Researcher: The target is an EthD domain-containing protein from Alphaproteobacteria, possibly a single domain of it, and the binder is a nanobody.

Target sequence: MPAAFFIVRATVTDPAKRAAFDAWYSREHVPDAVKSFGATRAWRYWSLTEPSLHHAMYQFPDQDALDRAMSGPHLDRLIADFNRDWPDETRTREMLVLAEEFVP

Starting nanobody: QVQLVESGGGVVQTGDSLMLSCTVSGHNFKYYSLGWFRQTPRKQREFVAAIGLGGTLTIYGNSVKGRFTVSRDNAKNMVYLRMNSLKPEDTAVYFCAVDPVNSFKLSRAEDYDYWGQGTQVTVSS

In silico complex, binder last:
């Protein structure tokens, strides 16, 4: 079964908030999300072309594992936690299934 | 492209209960956040309720909090709005809407990409 991924893109429009957002995401949010989802790996990124844009990406063993994580109470709690702490920041999301991994 | 069809509207009396349903097309329903909005002819569209894709994050407009309940059934591709203790002020066209990828804030109409045609609810005094 191919791996699956959950990606969250957050826009931190105010530059003065980005350092605190970065620290909060690293110290609190990613560790909580990885544990709560049962993700196998996670990554965080700041966009090089859009400085306001932060990505978090979570890997799952397969689509069934992703679907269980997304349909349970943990996602809703993590959304509420974000909205409480970061009421002005917007997010979008993506859910993906691995089509191909190429290793040179 | 997502199509939404509301049903369950009608004419009821003050104090009655009513349940609205919305059927959502496609295979991706479980990945959507869903909302209910309402509109009268002379007012702007008002947020009523929304439910996150996990099924437990729910939010309600102040005028309906405690009376209305939103829920979803991913197996049937349906979202529901149970309306208890109905008042004449609840008379409106009710719309369901889908936020497939855009916002976790849920209450803003501009964050919803796809909308149903609406179903009329009329509450008589």
């Amino acid at each position: 079964m191919p791996a699956a991924f959950f990606i969250v893109r957050a826009t931190v429009t105010d530059p003065a908030k980005r350092a605190a957002f970065d620290a909060w995401y690293s110290r609190e949010h990613v560790p909580d999300a990885v544990k709560s989802f049962g993700a196998t790996r996670a990554w965080r990124y700041w966009s090089l072309t859009e400085p306001s844009l932060h990505h978090a990406m979570y890997q799952f063993p397969d689509q069934d594992a992703l679907d269980r994580a997304m349909s349970g109470p943990h996602l809703d709690r993590l959304i509420a936690d974000f909205n409480r702490d970061w009421p002005d920041e917007t997010r979008t999301r993506e859910m993906l299934v691995l089509a191909e991994e190429f290793v040179p | 492209q997502v199509q939404l069809v509301e049903s369950g509207g009608g004419v009821v009396q003050t104090g009655d209960s009513l349940m609205l349903s919305c059927t959502v097309s496609g295979h991706n329903f479980k990945y959507y956040s869903l909302g209910w909005f309402r509109q009268t002819p002379r007012k702007q569209r008002e947020f009523v309720a929304a439910i996150g894709l996990g099924g437990t994050l729910t939010i309600y407009g102040n005028s309906v909090k405690g009376r209305f309940t939103v829920s979803r059934d991913n197996a049937k591709n349906m979202v529901y709005l149970r309306m208890n203790s109905l008042k004449p002020e609840d008379t409106a066209v009710y719309f369901c809407a889908v936020d497939p990828v855009n916002s976790f804030k849920l209450s803003r109409a501009e964050d919803y990409d796809y909308w149903g045609q609406g179903t009329q609810v009329t509450v008589s005094s």

Where is the site?

Modeller: It spans a helical stretch of the target, including Asp67, Leu75 and Asp76, and a loop leading into a strand that carries Arg91, Arg93 and Met95. Numbering is sequential along each chain, not by an antibody scheme. Every structure here, and every gain, loss or tie, is computed rather than measured.

Researcher: Each trial alters the best design so far, the incumbent. Is binding gained or reduced with leucine 57 to serine, in the binder's CDR2?

Modeller: Neither; predicted binding is about the same. Leu57 rests against the target's Asp76 and Ile79. Serine gives up that packing but keeps the backbone hydrogen bond to Asp76 and adds one from its hydroxyl, which may compensate. Leucine stays.

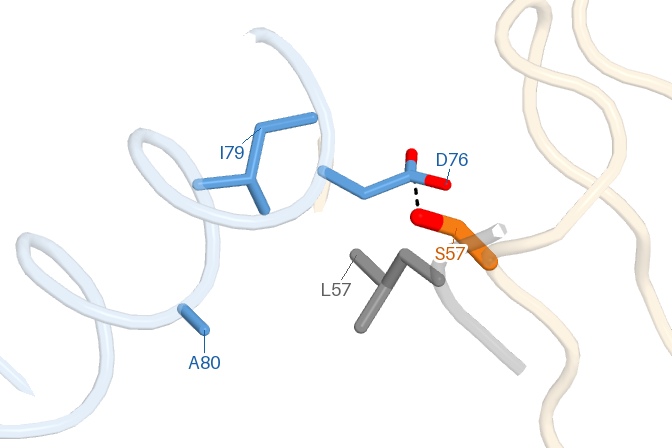
Leucine 57 to serine near Asp76 and Ile79, with the old side chain gray, the new one orange and target residues blue. These views use one predicted model apiece and draw its polar contacts as dashes; a bond that most other predictions lack is treated as absent in the text.

Researcher: Is valine 101 to asparagine, in CDR3, a gain-of-affinity substitution?

Modeller: Yes, predicted affinity improves. Both residues pair backbone to backbone with the target's Arg93, but asparagine also lies against Thr92. The binder's Asn102 gains a backbone hydrogen bond to Arg93, while its Leu53 loses contact with that arginine. CDR3 probably fits the strand better. This becomes the incumbent.

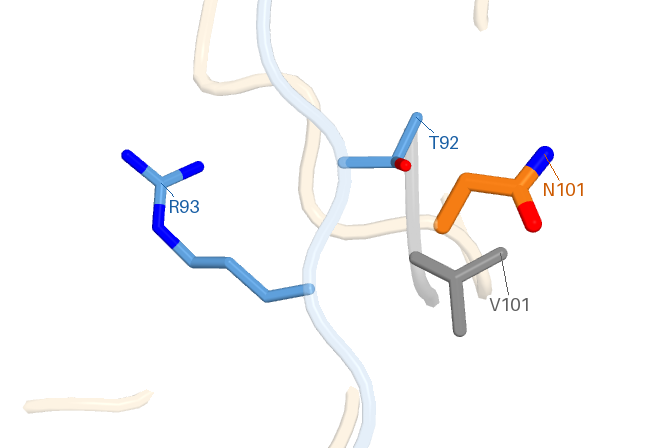
Valine 101 to asparagine beside target Thr92 and Arg93.

Researcher: Is binding better after tyrosine 31 to phenylalanine, in CDR1, or not?

Modeller: Not. It's predicted to be far worse, with no reliable placement on the target. Tyr31 hydrogen-bonds to the target's Gln63 and Asp67 and packs against Asp67 and Met95. Phenylalanine lacks only the hydroxyl, so those hydrogen bonds look essential. Tyrosine stays.

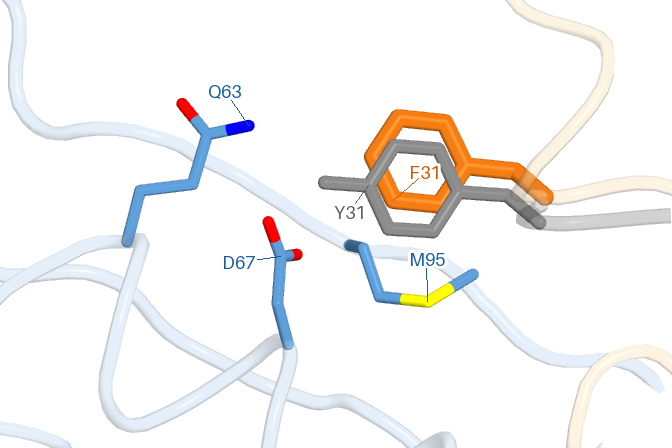
Tyrosine 31 to phenylalanine with target Gln63, Asp67 and Met95.

Researcher: Any binding benefit from tyrosine 31 to phenylalanine together with glycine 54 to isoleucine, asparagine 101 to leucine and phenylalanine 104 to tyrosine?

Modeller: None. The set is a large predicted liability and is dropped. In the incumbent, Gly54 skims the target around Met70, Asn101 follows the strand, and Phe104 covers the target's Ile79 and Arg93. The variant has no dependable pose, but Phe31 alone does that too, so the other changes can't be judged.

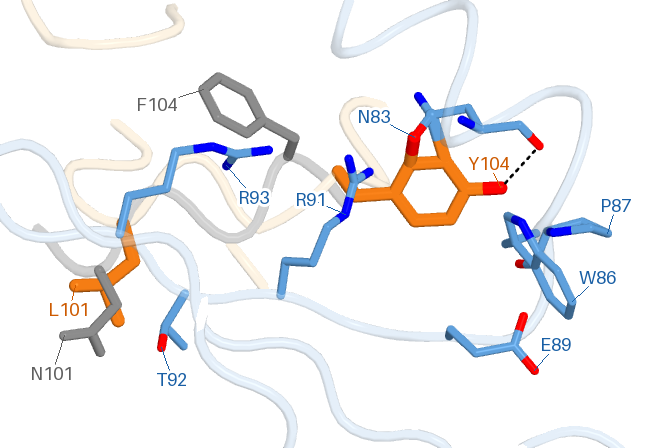
Phenylalanine 104 to tyrosine and asparagine 101 to leucine near target Asn83, Arg91, Thr92 and Arg93.

Researcher: Could tyrosine 31 to leucine, glycine 54 to serine and threonine 56 to asparagine cost the binder some of its grip?

Modeller: Yes, the predicted grip loosens greatly, and the binder's position is uncertain. Leucine can't supply Tyr31's hydrogen bonds, a plausible cause. However, Thr56 bonds to the target's Asp76 through backbone and side chain, so the CDR2 changes could also matter. The incumbent stands.

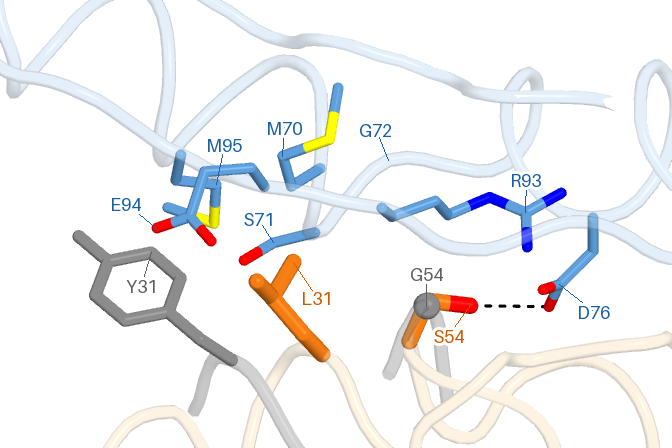
Tyrosine 31 to leucine and glycine 54 to serine near target Met70, Asp76 and Met95.

Researcher: Is binding gained or reduced with lysine 30 to arginine, leucine 53 to methionine and serine 103 to arginine?

Modeller: Gained, in the prediction, and all three carry forward. Arg30 keeps the salt bridge to the target's Asp67, packs against it and hydrogen-bonds to Ser71. Flexible Met53 retains leucine's contacts with the target's Met70 and Leu75 and reaches Phe6 and Met95, extending a hydrophobic contact. Arg103, like serine, only grazes the strand. No single change can take the credit.

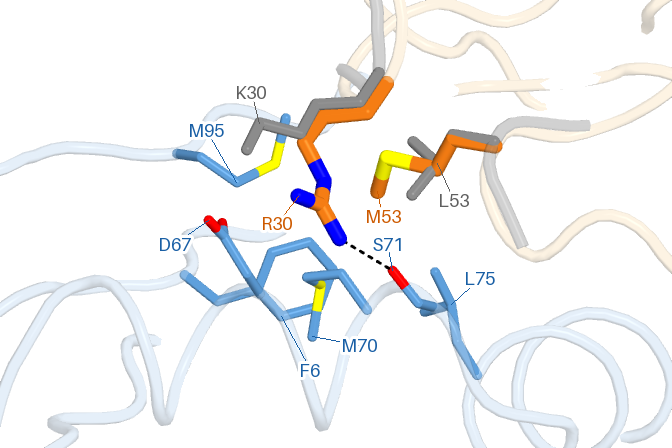
Leucine 53 to methionine and lysine 30 to arginine among target Phe6, Asp67, Met70, Ser71, Leu75 and Met95.

Researcher: Do glycine 54 to serine, leucine 57 to glycine, asparagine 102 to phenylalanine and glutamate 110 to lysine make a gain-of-affinity combination?

Modeller: No, they sharply reduce predicted affinity and are discarded. Ser54 gains a hydrogen bond to the target's Asp76, but Gly57 has no side chain to pack, and Phe102 loses the backbone bond to the target's Arg93. The binder's Arg30 and Thr56 also lose contacts. Position 110 makes no lasting contact either way. The damage may be cumulative.

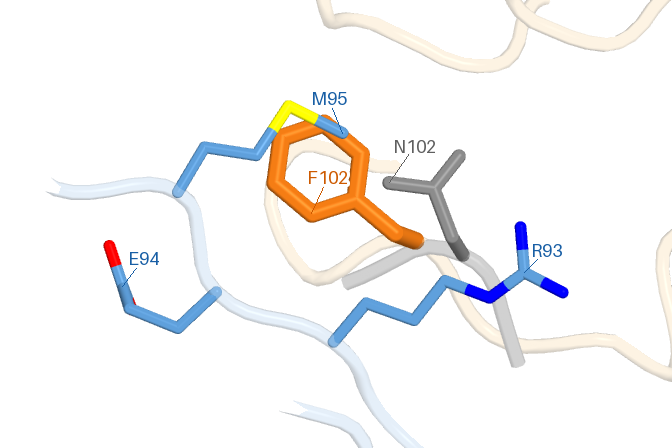
Asparagine 102 to phenylalanine beside target Arg93, Glu94 and Met95.

Researcher: Is binding better after tyrosine 31 to arginine, or not?

Modeller: Not. It's far worse in the model, with no trustworthy pose. Arginine could in principle pair with the target's Asp67, but apparently can't replace a rigid ring that lies against Met95 while presenting a hydroxyl. Tyrosine stays.

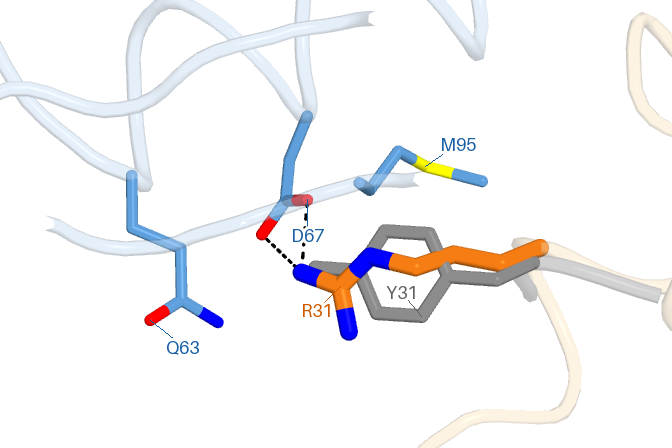
Tyrosine 31 to arginine with target Gln63, Asp67 and Met95.

Researcher: Any binding benefit from methionine 53 to isoleucine, proline 100 to leucine, phenylalanine 104 to asparagine and lysine 105 to arginine?

Modeller: Yes, a large predicted benefit, making this the incumbent. Asn104 gives up phenylalanine's packing on the target's Asn83 and Pro87, but hydrogen-bonds to the backbone of Arg91 through both its own backbone and its side chain. The binder's Asn102 gains a bond to the backbone of Arg93, and Arg105 settles against the target's Thr90. Ile53 keeps only Leu75 and Met95, Arg30 loses its bond to Ser71, and position 100 remains peripheral. Better pairing with the strand is a likely explanation, though no change is isolated.

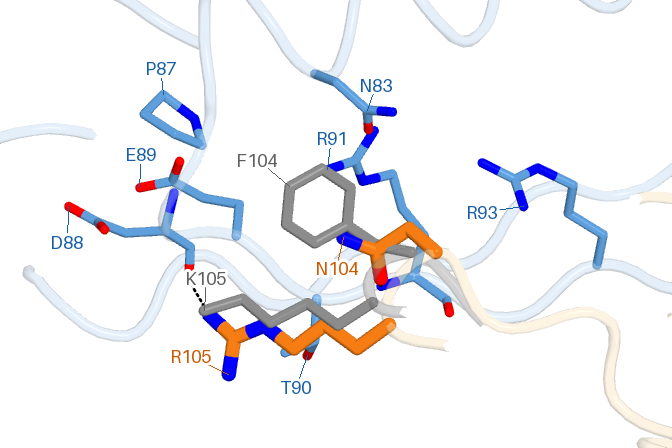
Phenylalanine 104 to asparagine and lysine 105 to arginine near target Pro87, Thr90 and Arg91.

Researcher: Could isoleucine 53 to arginine, glycine 55 to asparagine, asparagine 101 to leucine and arginine 103 to threonine cost some grip?

Modeller: Yes, the modelled grip loosens greatly, so none is kept. Arg53 forms a salt bridge with the target's Asp67 but leaves Leu75, and Asn55 touches Gly72. Leu101 and Thr103 preserve their predecessors' contacts, yet the binder's Leu57 loses its packing and Asn102 a strand bond. A charge may be poorly suited to the hydrophobic patch under position 53.

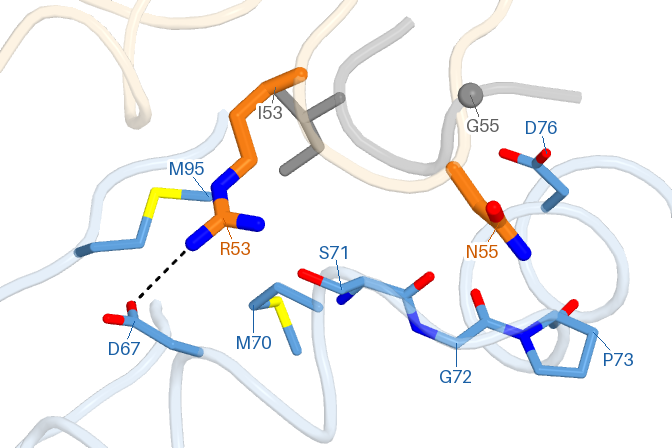
Isoleucine 53 to arginine and glycine 55 to asparagine near target Asp67, Met70, Gly72 and Met95.

Researcher: Is binding gained or reduced with tyrosine 31 to valine?

Modeller: Reduced, heavily, in the prediction, and no convincing complex emerges. Valine is short and nonpolar, so it presumably can't span the target's Met95, Gln63 and Asp67 as tyrosine does. The incumbent stands.

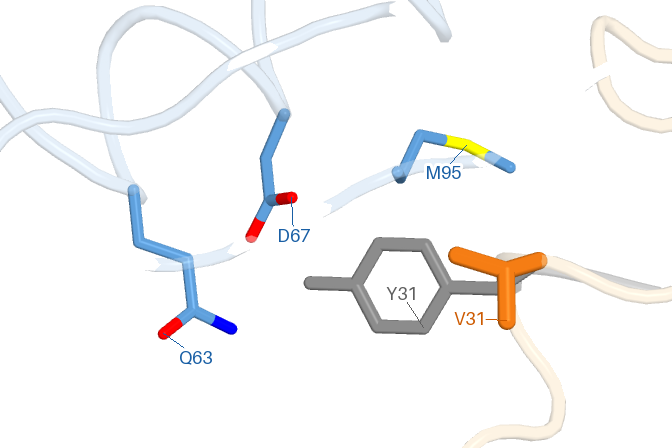
Tyrosine 31 to valine, laid onto the earlier design's pose, with target Gln63, Asp67 and Met95.

Researcher: Is affinity gained with arginine 30 to lysine, glycine 55 to lysine, asparagine 104 to phenylalanine and aspartate 111 to asparagine?

Modeller: No, predicted affinity falls, and the set is dropped. Lys30 keeps the salt bridge to the target's Asp67 but not the packing. Phe104 packs more broadly and retains the backbone pairing with the target's Arg91, but its side chain can't hydrogen-bond. Those losses may outweigh Lys55's new backbone bond to Asp76. Position 111 has no steady contact.

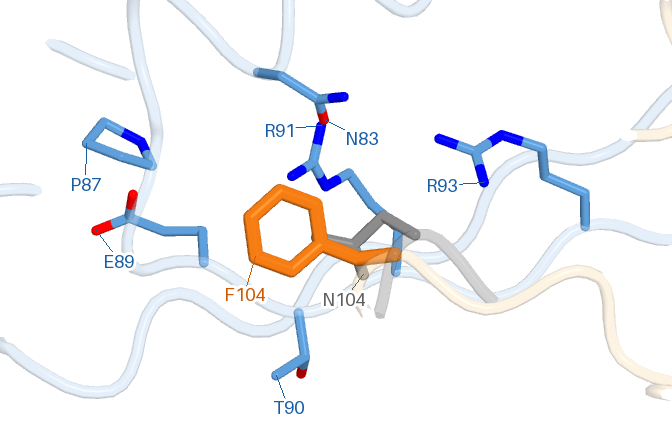
Asparagine 104 to phenylalanine near target Asn83, Pro87, Thr90 and Arg91.

Researcher: Is binding better after arginine 30 to lysine, isoleucine 53 to leucine, asparagine 101 to glutamate and asparagine 104 to phenylalanine, or not?

Modeller: Not. It's predicted to be far worse, so the incumbent stays. Lys30 again loses packing, and Leu53 loses the target's Met95. Glu101 keeps asparagine's contacts, but Phe104 shifts to the target's Ile79 and Arg93, abandoning the Arg91 bonds, and Asn102 loses a strand bond. Weakened strand pairing may contribute to the larger drop.

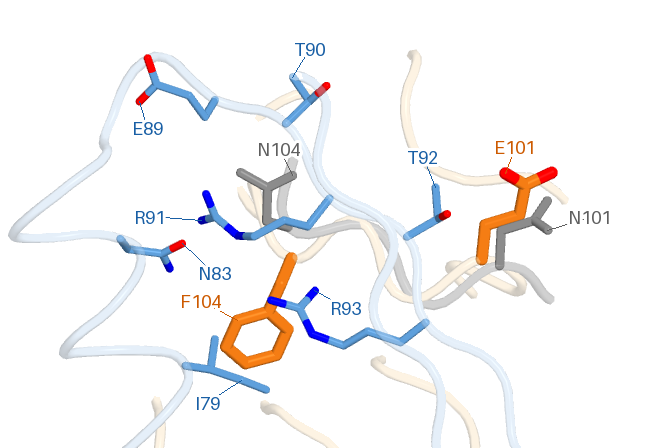
Asparagine 104 to phenylalanine and asparagine 101 to glutamate near target Ile79, Arg91, Thr92 and Arg93.

Researcher: Any binding benefit from isoleucine 53 to serine, glycine 55 to serine, leucine 100 to arginine and asparagine 104 to lysine?

Modeller: None. They're a large computed liability, give no credible pose and are discarded. Serine removes hydrophobic bulk facing the target's Leu75 and Met95, while Arg100 and Lys104 put positive charge near its Arg93 and Arg91. Either could hurt; Gly55 has little contact to lose.

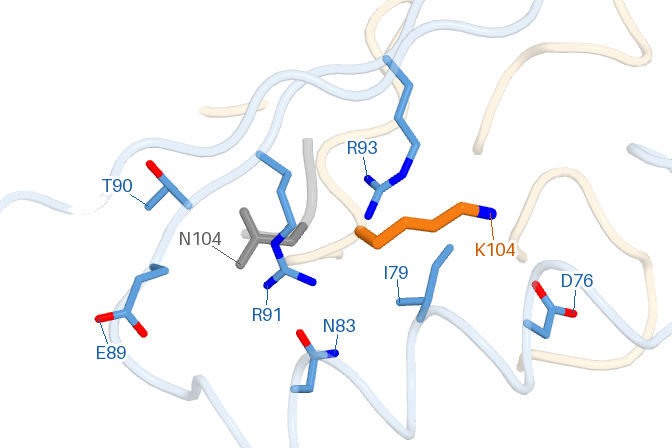
Asparagine 104 to lysine near target Thr90, Arg91 and Arg93.

Researcher: Could leucine 57 to threonine cost some grip?

Modeller: Yes, the predicted grip loosens, so leucine stays. Threonine hydrogen-bonds to the target's Asp76 but loses the packing on Asp76 and Ile79, along with the backbone bond. Serine loses that packing without penalty while keeping the backbone bond, so that bond may be the difference, although serine sits in an earlier design.

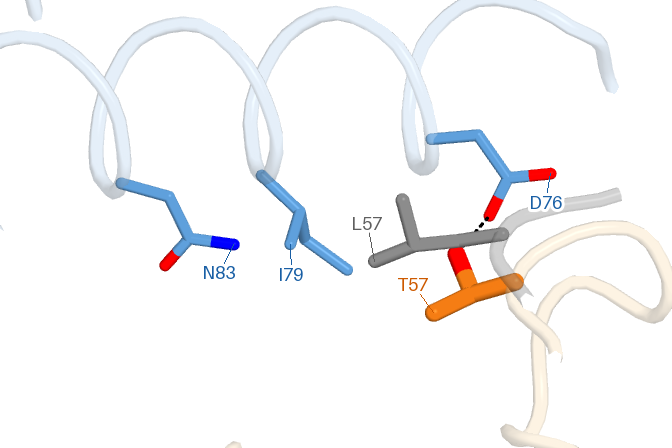
Leucine 57 to threonine near target Asp76, Ile79 and Asn83.

Researcher: Is binding gained or reduced with arginine 30 to serine?

Modeller: Greatly reduced, by prediction, so arginine stays. Short, uncharged serine loses the salt bridge to the target's Asp67 and makes no stable contact. Despite some new contacts elsewhere, the binder's Ile53 leaves Met95 and Asn104 loses its backbone pairing with Arg91. The salt bridge seems to help position the whole binder.

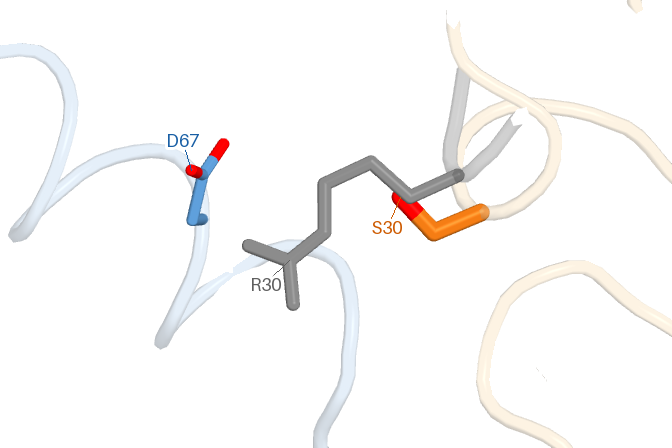
Arginine 30 to serine beside target Asp67.

Researcher: Do tyrosine 31 to lysine, isoleucine 53 to leucine and asparagine 104 to arginine make a gain-of-affinity combination?

Modeller: No, predicted affinity drops steeply, and the pose is unresolved. The changes touch the contacts with the target's Gln63, Leu75 and Arg91 at once. Losing Tyr31 could suffice, given its other replacements. The incumbent stands.

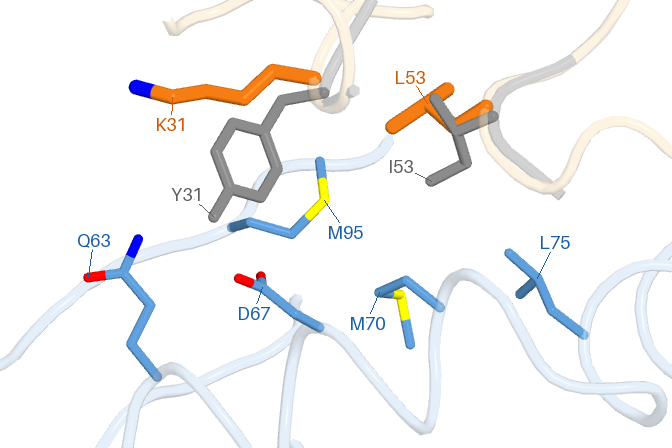
Tyrosine 31 to lysine and isoleucine 53 to leucine, laid onto the earlier design's pose, near target Gln63, Asp67, Leu75 and Met95.

Researcher: Which design is best overall?

Modeller: The incumbent carrying Arg30, Ile53, Leu100, Asn101, Arg103, Asn104 and Arg105. It's predicted to bind far better than the start, with a confidently modelled interface.

Final nanobody: QVQLVESGGGVVQTGDSLMLSCTVSGHNFRYYSLGWFRQTPRKQREFVAAIGIGGTLTIYGNSVKGRFTVSRDNAKNMVYLRMNSLKPEDTAVYFCAVDLNNRNRLSRAEDYDYWGQGTQVTVSS

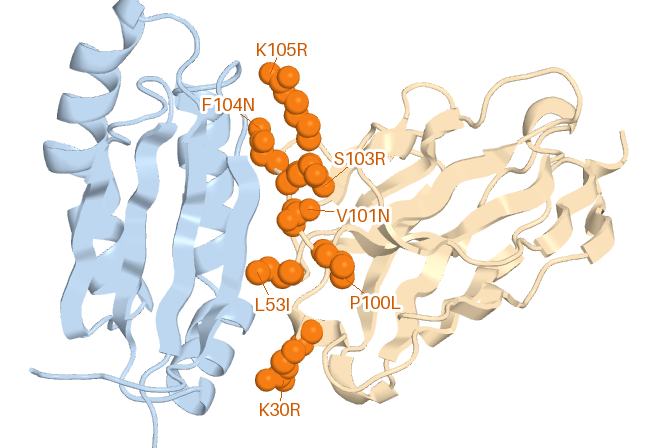
The final complex, with the target pale blue, the binder pale orange and side chains that differ from the start as orange spheres.

Researcher: What does this target want from a binder?

Modeller: In CDR1, the predictions favor tyrosine at 31, bonding to the target's Gln63 and Asp67, and a long positive side chain at 30 for Asp67. In CDR2, they favor a hydrophobic residue at 53 against the target's Leu75 and Met95, with Thr56 and the backbone of Leu57 holding Asp76. In CDR3, they favor asparagines at 101, 102 and 104, hydrogen-bonding along the target's strand at Arg91 and Arg93, with Arg105 against Thr90. The preferences at 53, 56, 102, 104 and 105 are less certain, since those positions change only in combinations.

They argue against replacing Tyr31, even with phenylalanine, and against serine at 30 or threonine at 57. More tentatively, avoid polar or charged side chains at 53, and changes that disturb CDR3's pairing with the strand.